The target is an ATP-cone domain-containing protein from Clostridium.

Target sequence: MNVIKKDGSIQNLNIEKIQTSIINASNDINFSLNSSDIKDISNEIITVLNKIRKDNTSTYELVGITIKSLIKLGFRDIAKSYFSHNLI

Starting nanobody, numbered sequentially along the chain: QVQLVESGGGLVQAGGSLRLSCAASGSTLGIDYTGWYRQAPGKQRELVAVINPDDLTKYADSVEGRSTISSDNAKNTVYLQLSSLKPEDTAVYYCNAIKLSRDRSGKYTQYWGQGTQVTVSS

Backbone model:
């Protein structure tokens, strides 16, 4: 899975970077995600991505999927923090 | 295709307030992000604020606490309220919209308005 960056460059999808961003967002609101929560969120992101894309996605799409996955799994406050601190 | 038209700029005294409007027309269904950027003379364009369809927001540090981005979906319009204006807020303010493709390409399209001048006098 390739990611089209904001500048038009292409990089491989790195789920660990997304996980780090989610952990940082949770820590910023004084909430500690456990490893099971991080795994569940990551699996939801990958599941959604595989349903809608085969080869390419974009940074903008990944942020949106991450937000929707967090909200779906009950982490709305983390989604708010994630969006406020992550790149658009 | 989407067209964006900014309005609400002008000359204002330091400490004052302005509300900028960005009206979207055309194929506006499914816009994924709407935001405001600004560019002062001799500087790079910088993000001011962005809002998504869930009304989540992001602000630049330079305007946090002095700005509010909001949307009125019935009017296809996004607003930027600026308060406690300073001379360093003087810039051309641009509306931006991002729409993700509905096909399998994973591409996206950006749309930009023409800009509206905000001038803050001391």

All structures and binding changes here are computed, and none has been checked by experiment.

## Round 1: CDR2 and CDR3

Val50Ile/Asp54Leu/Arg102Pro is predicted to be deleterious. In CDR2, Asp54 forms a salt bridge with the target's Lys68 and lies against Ile71, whereas leucine only grazes them. Ile50 keeps valine's contact with target Phe83 but loses Ile88, and CDR3 position 102 contributes little either way. The lost charge pair may matter, though the mutations are not tested separately. The starting nanobody remains the template.

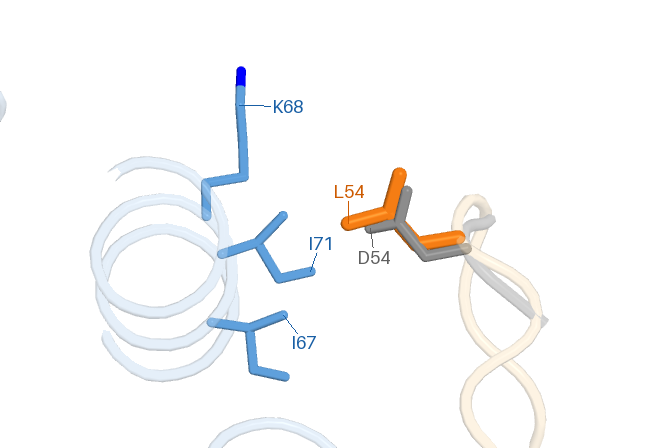
Asp54Leu beside target Ile67, Lys68 and Ile71, with the old side chain gray, the new one orange and the target blue. Here and below, any dashes link polar atoms that lie close in one sampled model; the text follows the consensus of the predictions, so the two can differ.

## Round 2: CDR1 and CDR3

Tyr33Arg/Leu100Phe/Tyr108Arg is expected to hurt badly and is dropped. In the template, all three positions touch the target's helical Tyr60. Tyr33, in CDR1, also meets Phe83 and Ile88 and hydrogen-bonds to the backbone of Tyr60 and Gly64. The variant cannot be placed reliably, but two new positive charges plausibly suit this largely nonpolar surface poorly.

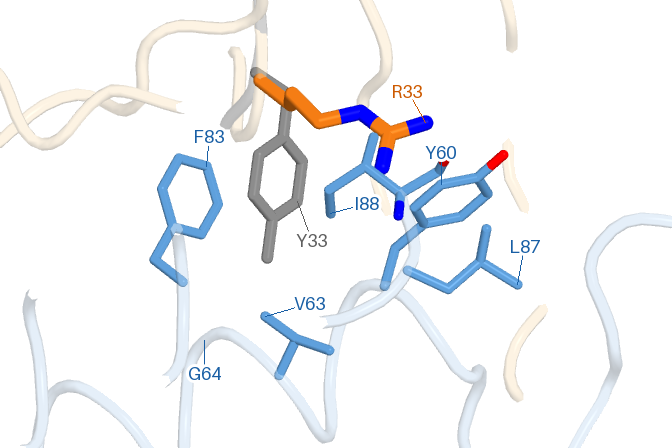
Tyr33Arg laid onto the template's pose, near target Tyr60, Gly64, Phe83 and Ile88.

## Round 3: Positions 54 and 56

Asp54Ser/Leu56Asp gives a large predicted loss, so the template stays. Serine cannot form the salt bridge to target Lys68, and aspartate replaces a CDR2 leucine nestled among the target's Ile67, Ala79, Lys80 and Phe83. With no trustworthy model of the complex, either change could be responsible.

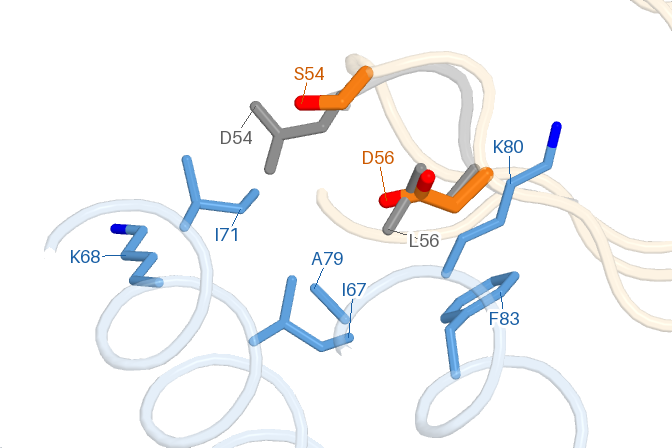
Leu56Asp and Asp54Ser with target Ile67, Lys68, Ile71, Ala79, Lys80 and Phe83.

## Round 4: Positions 52 and 98

By the model, Asn52Phe/Ile98Gln is far less likely to bind, and it is discarded. Asn52 in CDR2 rests on target Phe83, and Ile98 in CDR3 on Tyr60. The variant's placement is uncertain. The added ring may crowd the first site, or the polar glutamine may cover the second poorly.

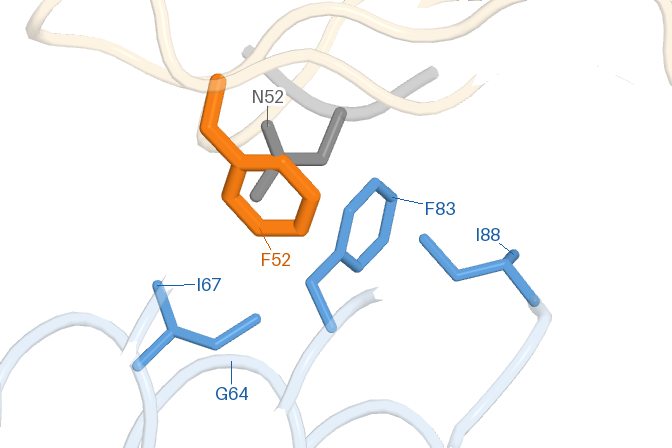
Asn52Phe near target Gly64, Ile67, Phe83 and Ile88.

## Round 5: Position 102

Arg102Ser is predicted to be neutral and is not adopted. The CDR3 arginine only brushes target Arg53, and serine finds no lasting partner, suggesting that this side chain matters little. The binder's Tyr33 and Val50 lose touch with target Ile88 at no evident cost.

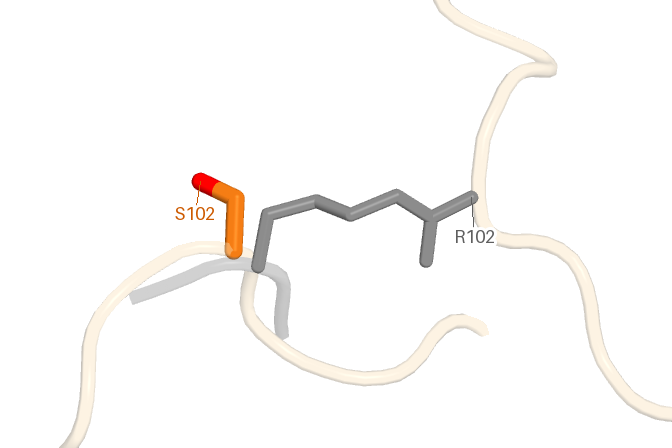
Arg102Ser, with no target residue near enough to draw.

## Round 6: Position 56

Leu56Asp alone is predicted to be strongly deleterious, leaving the template unchanged. Again no dependable complex emerges, so this mutation is enough to account for round 3. Leucine covers the target's helical Ile67, Ala79, Lys80 and Phe83. Burying a carboxylate there probably costs more than the nearby lysine could repay.

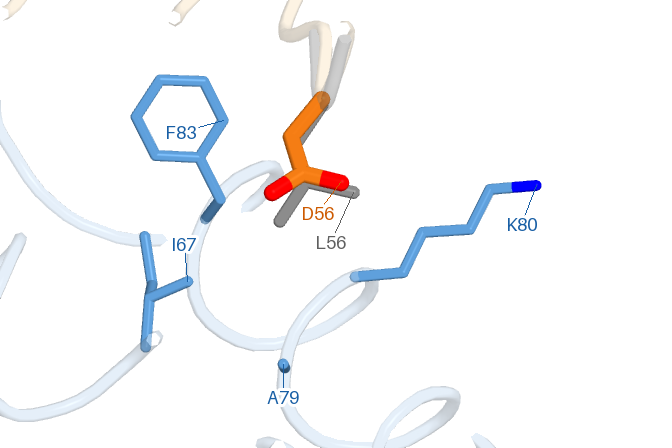
Lys80, Ile67, Ala79 and Phe83 of the target around Leu56Asp, laid onto the template's pose.

## Round 7: Position 58

Lys58Ala is predicted to bind more tightly and becomes the template. This CDR2 lysine lies against target Phe83 and Ser84 and hydrogen-bonds to the Ser84 backbone. Alanine gives up the bond but still touches both residues, perhaps sparing the cost of confining a long, charged chain. In CDR3, Ser101 and Arg104 gain backbone hydrogen bonds with the target's Lys54 and Asp55, respectively, so the benefit may not be purely local.

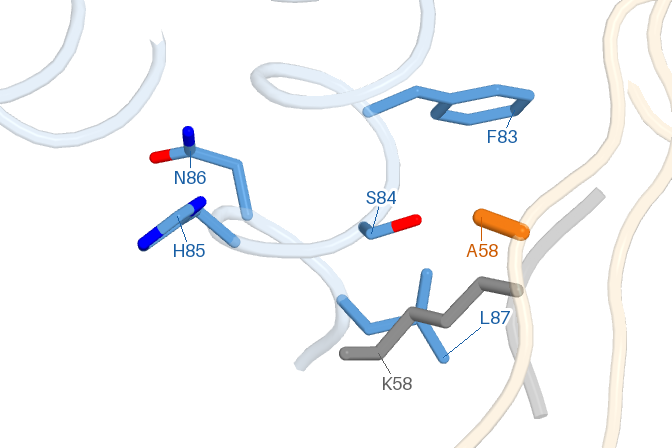
Lys58Ala beside target Phe83, Ser84 and Leu87.

## Round 8: Positions 102, 106 and 107

Arg102Lys/Gly106Ala/Lys107Leu, all in CDR3, is expected to help and is carried forward. Lys107 hardly reaches target Ile4, but leucine settles against Ile4, Asn56, Thr57 and Ser58 on the strands, as well as Arg53. Ala106 makes no stable contact.

The backbones of binder residues 101 to 103 now hydrogen-bond to target Arg53, while the bonds gained in round 7 disappear. Binder Asp54 also gains a backbone bond to Arg76. Leucine's new packing is a plausible source of the gain, although no variant isolates it.

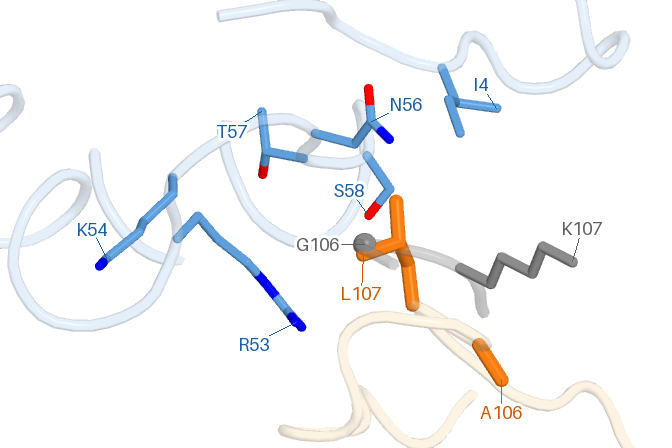
Lys107Leu and Gly106Ala with target Ile4, Arg53, Asn56, Thr57 and Ser58.

## Round 9: Position 33

Tyr33Trp is predicted to bind much more weakly and is set aside. Tryptophan reaches the target's Val63, Gly64, Phe83 and Ile88, but loses tyrosine's packing on Tyr60 and Leu87 and its hydrogen bonds to the helix backbone. Binder Leu107 also slips off target Arg53 and Ser58. A larger ring apparently cannot replace a well-placed hydroxyl.

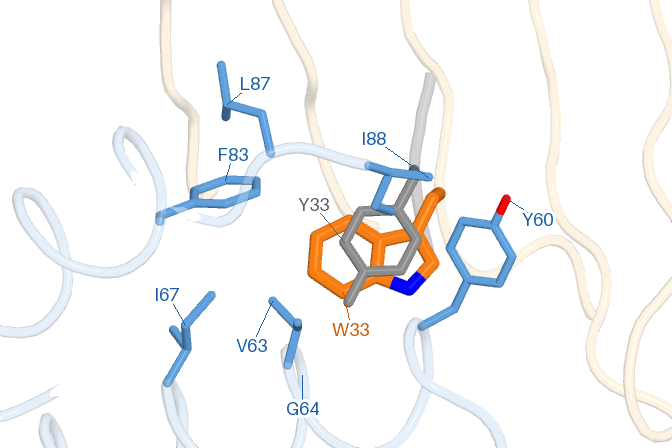
Tyr33Trp among target Tyr60, Val63, Gly64, Phe83, Leu87 and Ile88.

## Round 10: Positions 50 and 98

A large predicted loss follows Val50Phe/Ile98Leu, and the template stands. Val50 fits against target Phe83 and Leu87, whereas phenylalanine only skims Phe83 and Ile88. Binder Asp54 loses its bond to Arg76. Since Leu98 keeps isoleucine's contact with target Tyr60, excess bulk at position 50 is the likelier cause.

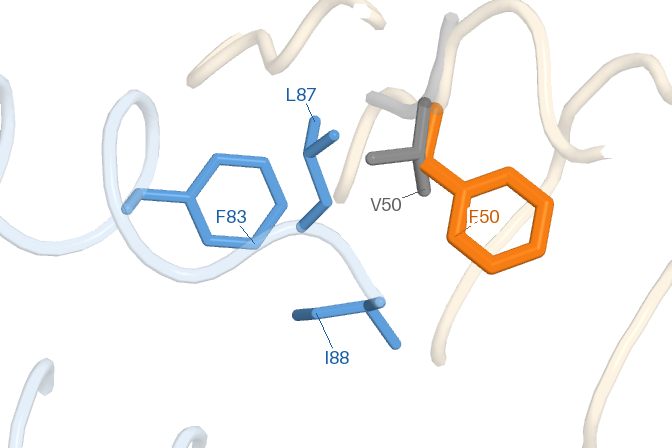
Val50Phe near target Phe83, Leu87 and Ile88.

## Round 11: Positions 58, 100 and 108

Ala58Leu/Leu100His/Tyr108Trp is expected to hurt severely and is not kept. Leu58 retains target Phe83 and Ser84 but loses Ile88. His100 adds hydrogen bonds to target Ser58 and the Glu61 backbone, while Trp108 trades Ser58 for Lys6. The nanobody shifts, pulling its Asn52 off Phe83 and its Leu56 off Lys80. The new bonds seem not to compensate for the disturbed fit.

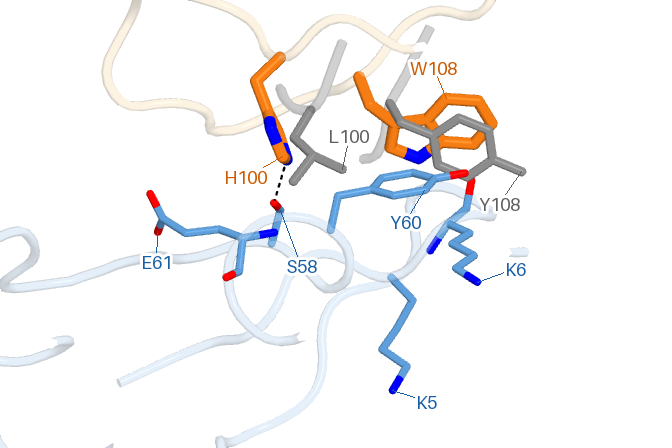
Tyr108Trp and Leu100His near target Lys6, Ser58, Tyr60 and Glu61, with the old binder laid onto the new pose.

## Round 12: Positions 50, 54 and 100

The model finds Val50Ala/Asp54Phe/Leu100Val much less likely to bind, so the template holds. Phe54 adds packing against target Ile67, Lys68 and Ile71. However, Ala50 loses Leu87 and scarcely reaches Phe83, and Val100 keeps Glu61 but loses Tyr60. Binder Leu107 also leaves target Arg53, Asn56 and Thr57. The shortened side chains may leave gaps beside the target's aromatic rings.

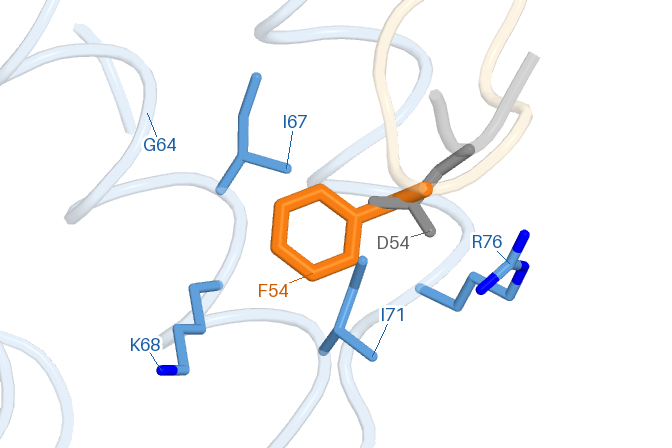
Asp54Phe with target Ile67, Lys68, Ile71 and Arg76.

## Round 13: Positions 54 and 108

Asp54Tyr/Tyr108Phe makes no appreciable predicted difference and is not retained. Tyr54 exchanges the backbone bond to target Arg76 for packing on Ile67 and Ile71. Phe108 touches target Ser58 and Tyr60 just as tyrosine does. Unless the effects cancel, position 54 tolerates a ring and position 108 needs no hydroxyl.

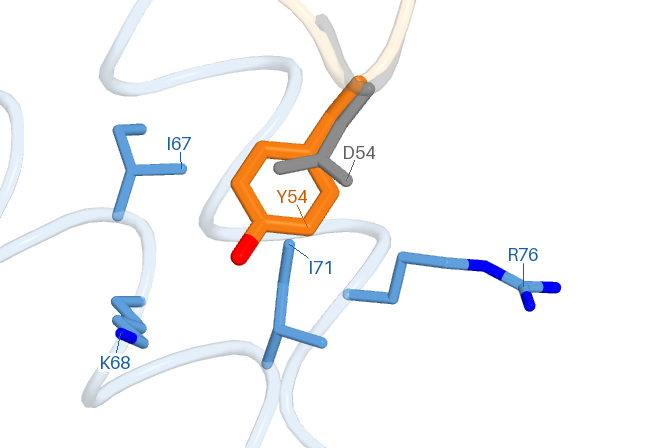
Asp54Tyr with target Ile67, Lys68, Ile71 and Arg76.

## Round 14: Position 108

Tyr108Leu is predicted to be highly deleterious and goes no further. Leucine still meets target Tyr60 but not Ser58, and the neighboring Leu107 loses target Arg53, Asn56 and Thr57. Binder Asp54 regains its salt bridge to Lys68 without rescuing the design. Together with round 13, this suggests that a six-membered ring here supports CDR3 against the strands.

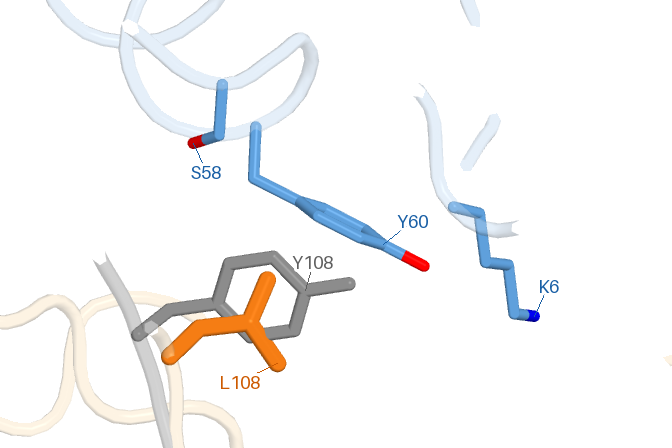
Tyr108Leu near target Lys6, Ser58 and Tyr60.

## Round 15: Position 33

With Tyr33Ile, binding is predicted to weaken, and tyrosine stays. Isoleucine preserves contact with target Phe83 and Leu87 but loses Tyr60 and the hydrogen bonds to the helix backbone. The binder's Leu100 also leaves Tyr60, and Leu107 leaves Ile4 and Arg53, despite some contacts gained in CDR2. As with tryptophan, hydrophobic packing alone appears insufficient.

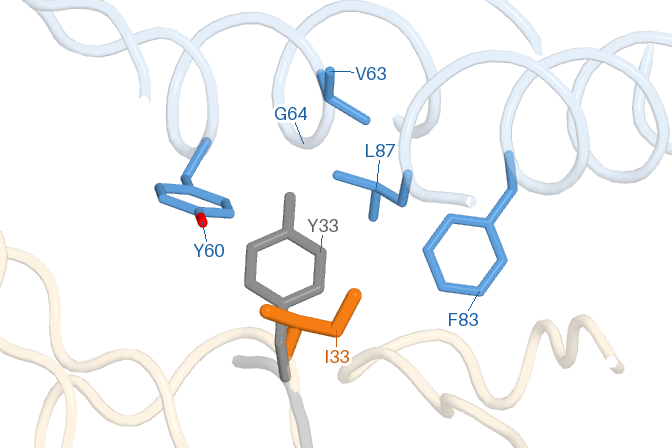
Tyr33Ile among target Tyr60, Gly64, Phe83 and Leu87.

## Round 16: Positions 98 and 104

Ile98Leu/Arg104Ala is predicted to be beneficial and becomes the template. Leu98 lies against target Tyr60 as isoleucine does, and position 104 only grazes target Arg53 before and after. The contacts do not explain the gain, and neither CDR3 mutation can be credited alone. Leucine's acceptance here does strengthen the case against Val50Phe in round 10.

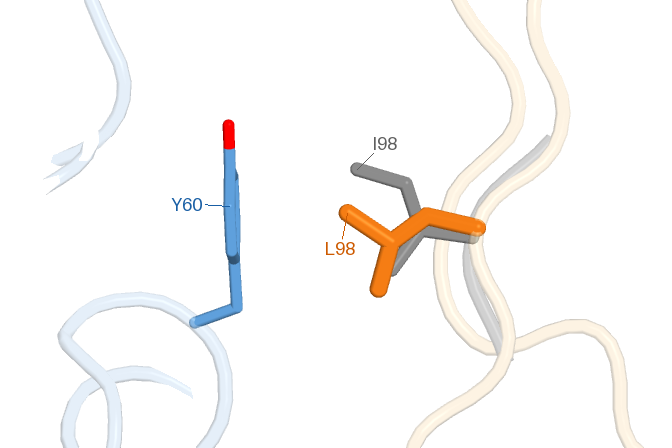
Ile98Leu beside target Tyr60.

## The resulting design

The best design is Lys58Ala/Ile98Leu/Arg102Lys/Arg104Ala/Gly106Ala/Lys107Leu. It is predicted to bind far better than the starting nanobody, with a confidently modelled interface.

Final sequence: QVQLVESGGGLVQAGGSLRLSCAASGSTLGIDYTGWYRQAPGKQRELVAVINPDDLTAYADSVEGRSTISSDNAKNTVYLQLSSLKPEDTAVYYCNALKLSKDASALYTQYWGQGTQVTVSS

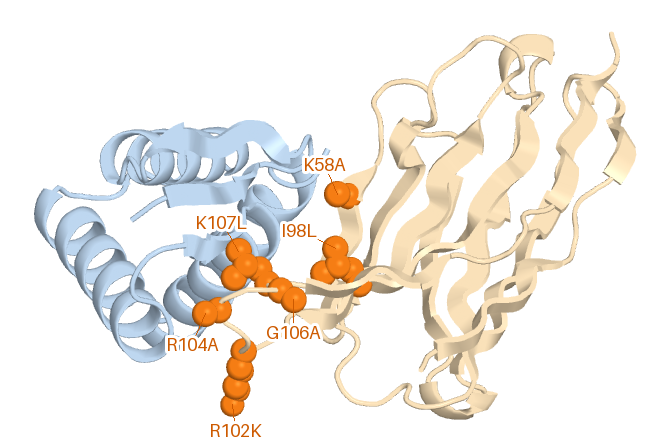
The final complex, with the target pale blue, the binder pale orange and the mutated side chains as orange spheres.

## What the predictions favor

The predictions favor close, mostly nonpolar coverage of the target's Tyr60 and Phe83. Binder Tyr33 spans both and hydrogen-bonds to the helix backbone, a role no tested replacement fills. Around Phe83, the preferred binder residues are leucine at 56, valine at 50 and alanine at 58, with Asn52 alongside and framework Leu47 against target Ile88.

In CDR3, the favored arrangement puts leucines at 98 and 100 and tyrosine or phenylalanine at 108 against target Tyr60. Leu107 covers the strands, and the backbone of residues 101 to 103 holds target Arg53. Binder positions 54 and 102 seem more permissive.

The clearest things to avoid are a negative charge at 56, replacing Tyr33 and losing the ring at 108. Combined mutations also caution, less directly, against resizing Val50, shortening Leu100, or adding bulk that shifts the nanobody.